The target was YobA, a protein from the Burkholderiaceae, possibly represented here by only one domain. The nanobody's site on it spanned several strands and the neighbouring loops, a surface mixing aromatic and charged side chains with accessible backbone. All structures and outcomes were computed, not measured at the bench.

Target sequence: MLCAAALFVAQSAGAHVFPSQREPAAGSTVSAPAQVTITFDGPLEPAFSTLTVTDAAGKPVSAGNASIDAQQPDVISAPLRALAAGHYTVHWVAVASDGHRTHGDYSFDVK

Starting nanobody, numbered sequentially along the chain: QVQLVESGGGLVQAGGSLRLSCAASGFTVEVWRMEWYRQAPGKEREGLAYIGGAGHGTRYADSVKGRFTISRDNAKNTVYLQMNSLKPEDTAVYYCNVVMADEDDWELNYWGQGTQVTVSA

Here is the predicted structure of the unmutated complex.
Amino acid sequence: MLCAAALFVAQSAGAHVFPSQREPAAGSTVSAPAQVTITFDGPLEPAFSTLTVTDAAGKPVSAGNASIDAQQPDVISAPLRALAAGHYTVHWVAVASDGHRTHGDYSFDVK
Amino acid sequence: QVQLVESGGGLVQAGGSLRLSCAASGFTVEVWRMEWYRQAPGKEREGLAYIGGAGHGTRYADSVKGRFTISRDNAKNTVYLQMNSLKPEDTAVYYCNVVMADEDDWELNYWGQGTQVTVSA
């Protein structure tokens, strides 16, 4: 008796997404940016993907919720409060269209 | 245990070609983003190309676009870098890297040991 094992849905390859570009770049020193933008290597689920920024004391400095333009589903950005000179950490959560979740962080400095 | 082993490096004349291989174990190359980097003596490590998990595309640094091609063979669990029109400036140690998520969904990177490419004038 052959079961339906040959018809198992193949695991969705490439379901996890990872940053391909960061503005400001990881490890960079920049003038105070008005926002942080991350471009991923695949499209994001807007309802569950997030982007926040904290200062050296861990205090949130995002000026509003992160957003994803429907015309650019691989790009998430978050507006920032006016930033003083210092060290900042970006915290991101990416949920791919099929529900796979990844998260990470990185930093930049403001001069 | 995740391991990446680069091979295929060597000495080649300018204008020549090489194909580098990155044999992976402990994970499936189809699922994760795979990358190639290089580091010349006295320089910072430079990203060259990546291939996303299946369903995602490839990207290239401007310095190698049109000359280098990243590809993967899922049956052999191996990633390749085809390097054409090589120049002396391409002389470096070449590394492959995997970007993956751990059991808590954190982004992780693992690196190979590198393979030397030397391009003579």

In the starting model, binder W32 and R33 of CDR1 met the target loop around F18, while CDR2 reached target A13, S20 and D41. CDR3 lay against target F18 and the strand running from R101 to G104. Every swap below is in the binder.

The first variant was V99L/D105Y, in CDR3. V99 had rested on target F18, while D105 had formed a salt bridge with target R101 and a backbone hydrogen bond with target H103. It was a far poorer predicted binder than the starting baseline, with no reliable pose. Either larger side chain may have crowded the interface.

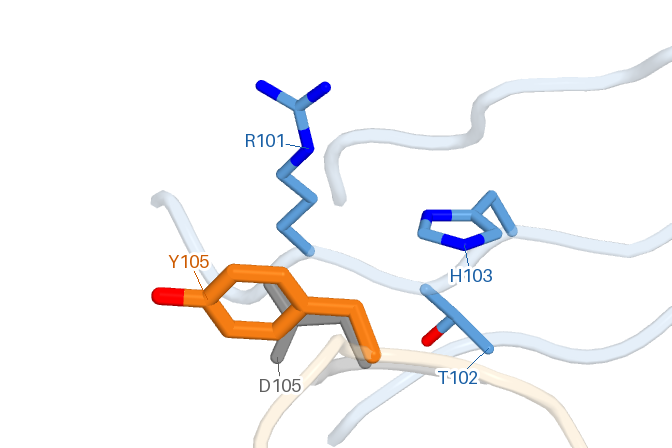
D105Y near target R101, T102 and H103, with the old side chain gray, the new one orange and the target blue. In every panel, a dashed line is a polar contact in that particular model; a bond that most other predictions lack is treated as absent in the text.

In W106Y/E107R, the tryptophan had covered target H103 and G104. The glutamate had touched target F18 and W92, paired with target R22 and bonded backbone to backbone with H103. This was a much poorer predicted binder and could not be placed confidently. A positive charge facing R22 was the likely problem.

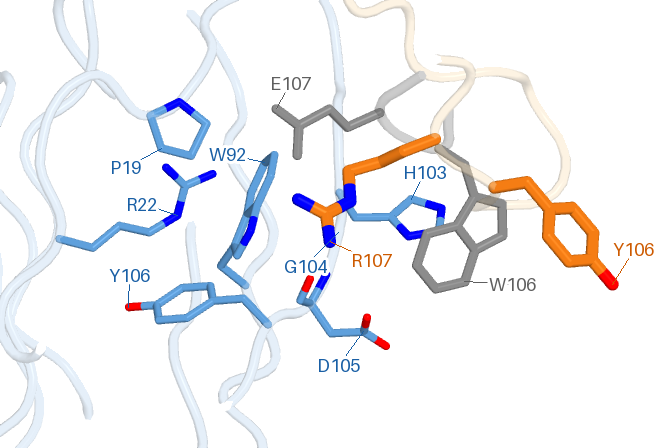
W106Y/E107R overlaid on the earlier pose, near target R22, W92 and H103.

D105P alone replaced the aspartate that had held target R101 and H103. Predicted binding was far poorer, and no convincing complex emerged. Proline lacks an amide hydrogen and restricts the backbone, either of which could have upset the pairing with H103.

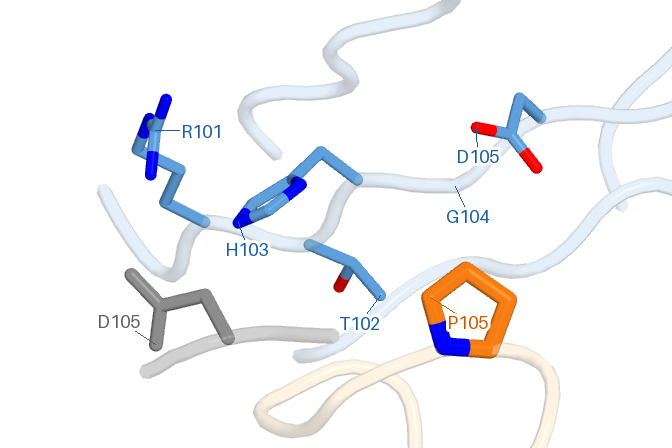
D105P overlaid on the earlier pose, along target R101 to D105.

V31A/V99P changed a CDR1 valine with no steady contact and the valine on target F18. The result was a far poorer predicted binder without a settled pose. Proline may have distorted CDR3, though V31A could have contributed.

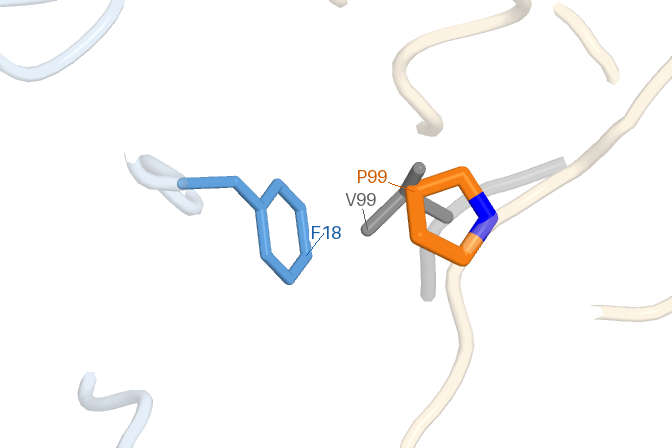
V99P overlaid on the earlier pose, beside target F18.

E30Q/E107F removed a CDR1 glutamate that had no lasting contact, along with the one paired with target R22. It too was a much poorer predicted binder, its placement uncertain. Phenylalanine could not replace the salt bridge and may have been too bulky beside target F18 and W92.

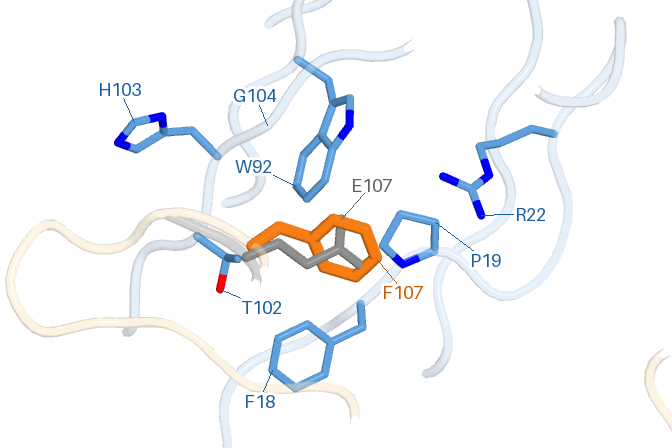
E107F among target F18, R22 and W92.

E30V/W106T combined another swap at that CDR1 position with loss of the tryptophan over target H103 and G104. This variant was a poorer predicted binder. V30 made no steady contact, and T106 touched and hydrogen-bonded to H103 but left G104. The new bond apparently did not make up for the ring's coverage.

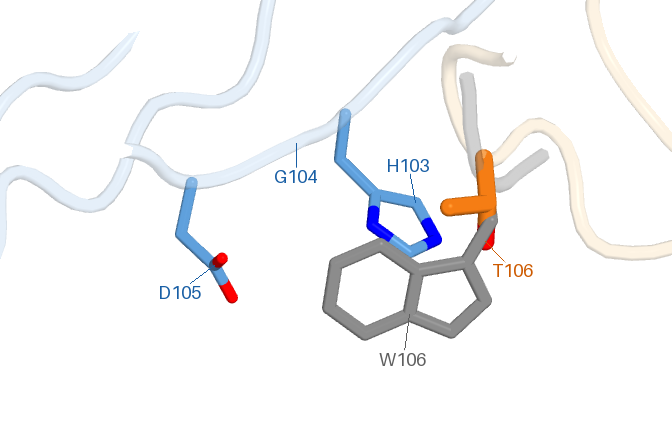
W106T beside target H103, G104 and D105.

V99F/E107H put rings in place of two residues that had touched target F18, one of them also the partner of target R22. It was a far poorer predicted binder and gave no trustworthy pose. Crowding and the lost charge pair were both plausible causes.

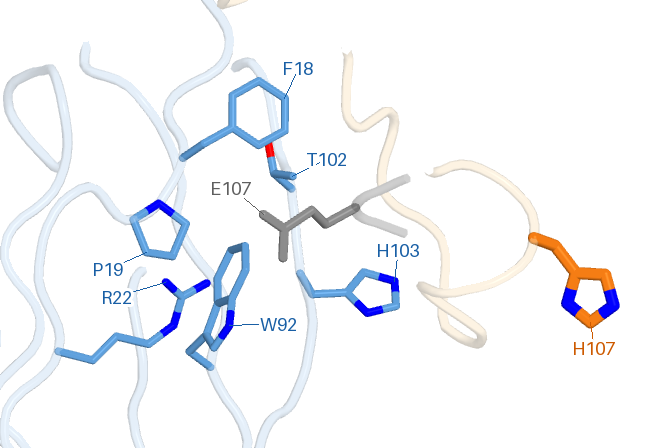
E107H overlaid on the earlier pose, near target F18, R22 and W92.

A54P/W106Y altered the CDR2 alanine on target A13 and the tryptophan on target H103 and G104. It was a better predicted binder and became the baseline. P54 lay on target G14, while Y106 kept both ring contacts and added a hydrogen bond to target D105. The hydroxyl may have helped, as may a stiffer CDR2, but the swaps shared the credit.

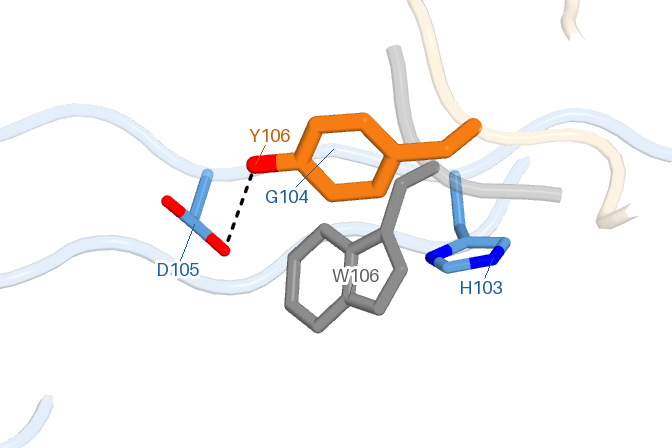
W106Y beside target H103, G104 and D105.

D102S/Y106I replaced a CDR3 aspartate with no steady contact and the newly installed tyrosine. Against the new baseline, it was a far poorer predicted binder. S102 stayed uninvolved, and I106 touched only target H103, although binder A101 regained target H16. A branched side chain seemed a poor substitute for a flat ring that also reached target D105.

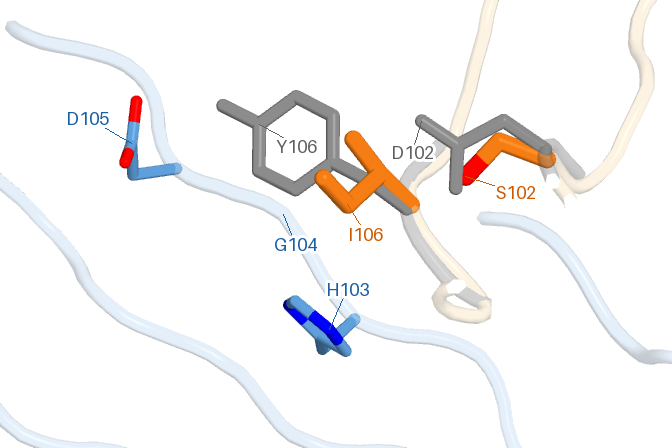
D102S/Y106I, with target H103, G104 and D105.

D105L/E107S took away the acids paired with target R101 and R22. The outcome was a much poorer predicted binder with no dependable pose. Serine was probably too short to reach R22 or W92, and leucine may have fitted badly.

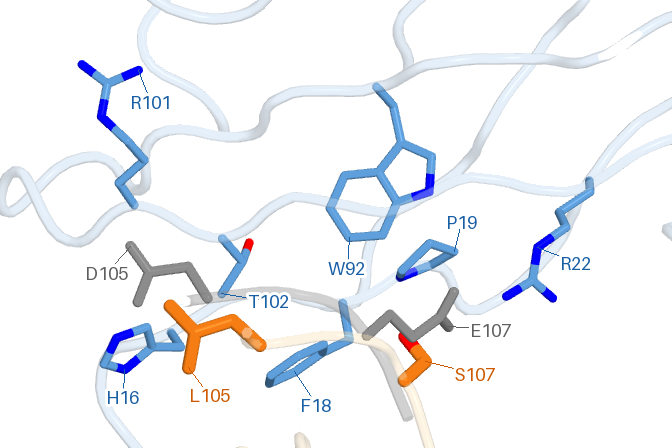
D105L/E107S near target F18, R22, W92 and R101.

Y50L/E107Q changed the CDR2 tyrosine on target S20 and D41 and neutralised the partner of target R22. This was a poorer predicted binder. Q107 kept the packing on target F18 and W92 and the backbone bond, but not the salt bridge. L50 lost contact, binder A101 left F18, and binder R59 gained a hydrogen bond to S20. Glutamine's similar shape probably preserved the pose, while either swap could explain the decline.

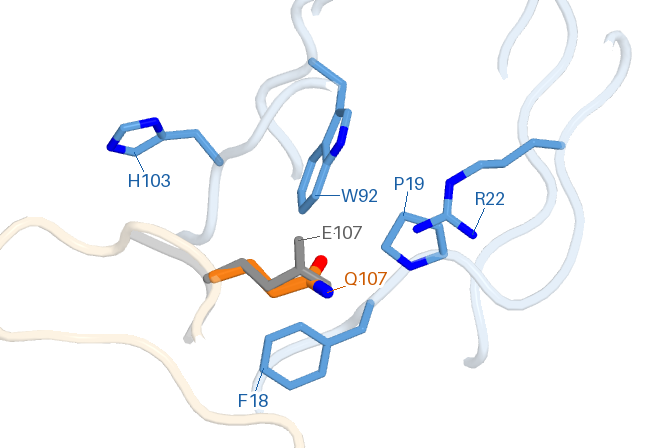
E107Q near target F18, R22 and W92, with the old binder overlaid on the new pose.

D105R reversed the charge that had faced target R101. It made a far poorer predicted binder, with no well-defined complex. Repulsion was possible, but the uncharged replacements suggested that size or shape also mattered.

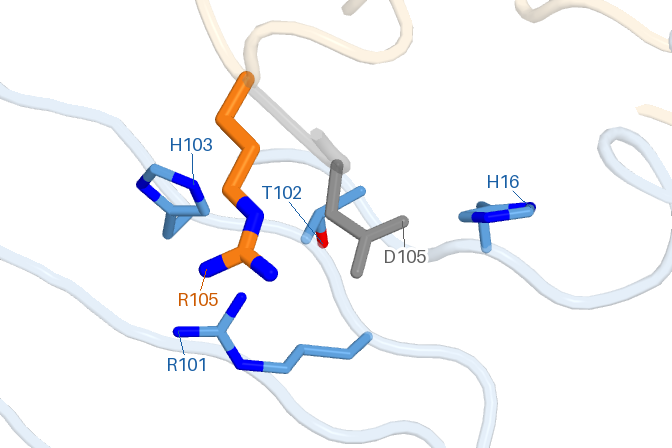
D105R overlaid on the earlier pose, near target H16, R101 and H103.

P54D/D105T replaced the proline on target G14 and the aspartate on target R101. Predicted binding was again much poorer, and the pose was unresolved. Threonine's branch close to the backbone may have strained CDR3, though the loss of proline could also have counted.

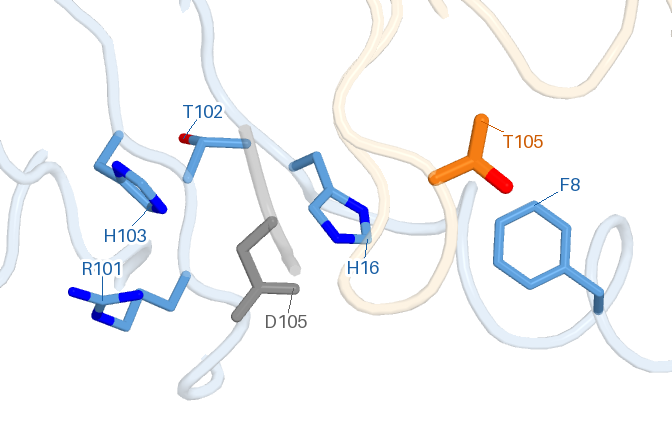
D105T overlaid on the earlier pose, near target H16, R101 and H103.

D105G removed altogether the side chain that had paired with target R101. The variant was a better predicted binder and became the baseline. G105 kept only the backbone bond to target H103, so the salt bridge was dispensable in the model. Glycine perhaps allowed a close approach or a backbone conformation that the other replacements hindered.

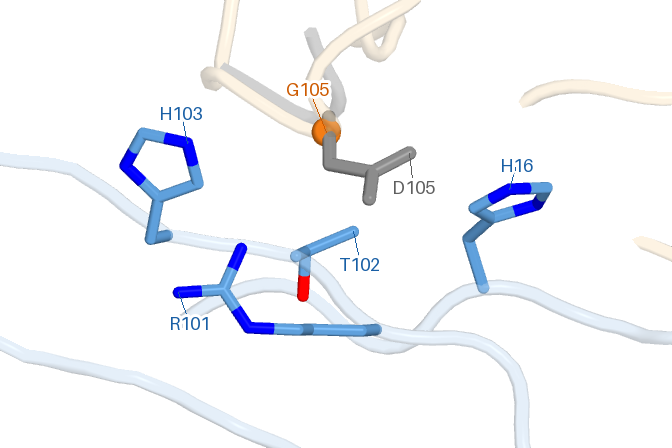
D105G beside target H16, R101, T102 and H103.

A101N enlarged the CDR3 alanine resting on target F18. This swap alone gave a far poorer predicted binder that could not be docked with confidence. A larger, polar group was probably hard to accommodate against the ring.

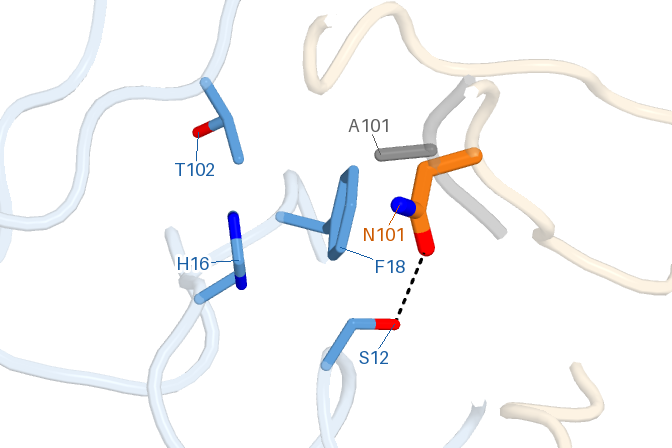
A101N near target H16, F18 and T102.

Y50N/Y106V removed two tyrosines, one from target S20 and D41, the other from target H103, G104 and D105. It was a much poorer predicted binder. N50 made no steady contact and V106 kept only H103, while binder R33 and H56 lost their packing on target D41 and A15, respectively. As with isoleucine, reduced coverage of the strand was a likely contributor.

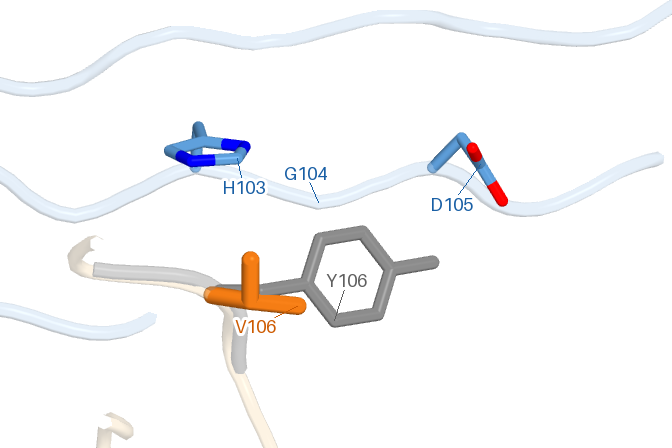
Y106V beside target H103, G104 and D105.

Y50R/N109E changed the tyrosine on target S20 and D41 and a CDR3 asparagine with no steady contact. It was a better predicted binder and was carried forward. R50 only grazed those residues, and E109 made no steady contact. Binder H56 gained a hydrogen bond to the target H16 backbone and packing on D41, while binder R33 lost packing on target F18 and D41. The direct contacts of the two swaps did not explain the gain.

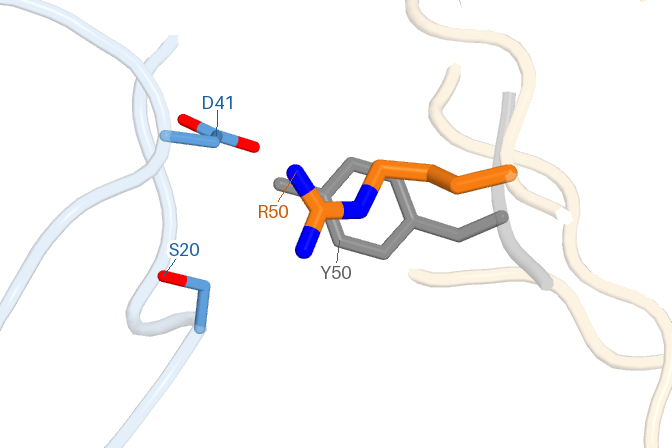
Y50R near target S20 and D41.

The best design overall carried Y50R/A54P/D105G/W106Y/N109E. It was a far better predicted binder than the start, although its modelled interface was only moderately confident.

Final sequence: QVQLVESGGGLVQAGGSLRLSCAASGFTVEVWRMEWYRQAPGKEREGLARIGGPGHGTRYADSVKGRFTISRDNAKNTVYLQMNSLKPEDTAVYYCNVVMADEDGYELEYWGQGTQVTVSA

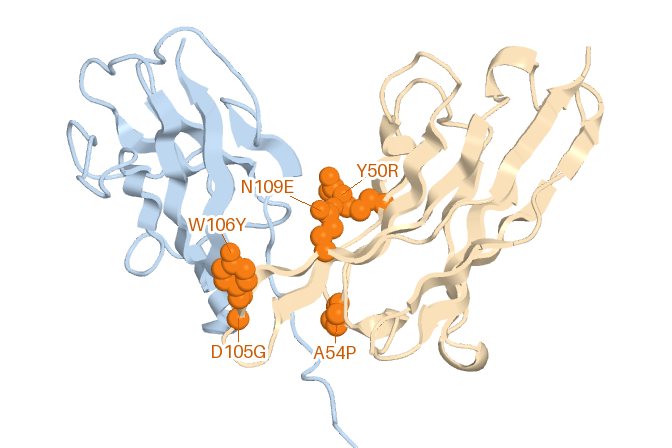
The final complex, with the target pale blue, the binder pale orange and the changed side chains as orange spheres.

The predictions favored a binder that surrounded target F18 and paired its backbone with target H103. Binder W32, V99 and A101 covered F18, while binder R33 bonded to the backbone of target F18 and P19 and paired with target D41. In CDR2, P54 and H56 met the adjoining loops. Along CDR3, the preference was for glycine at 105, an aromatic ring at 106, with tyrosine able to reach target D105, and glutamate at 107 to meet target R22 and W92.

The models disfavored asparagine at binder 101, proline or bulky replacements at 105, and small or branched side chains at 106. Replacing V99 or E107 also always accompanied poorer predicted binding, although neither position was changed alone.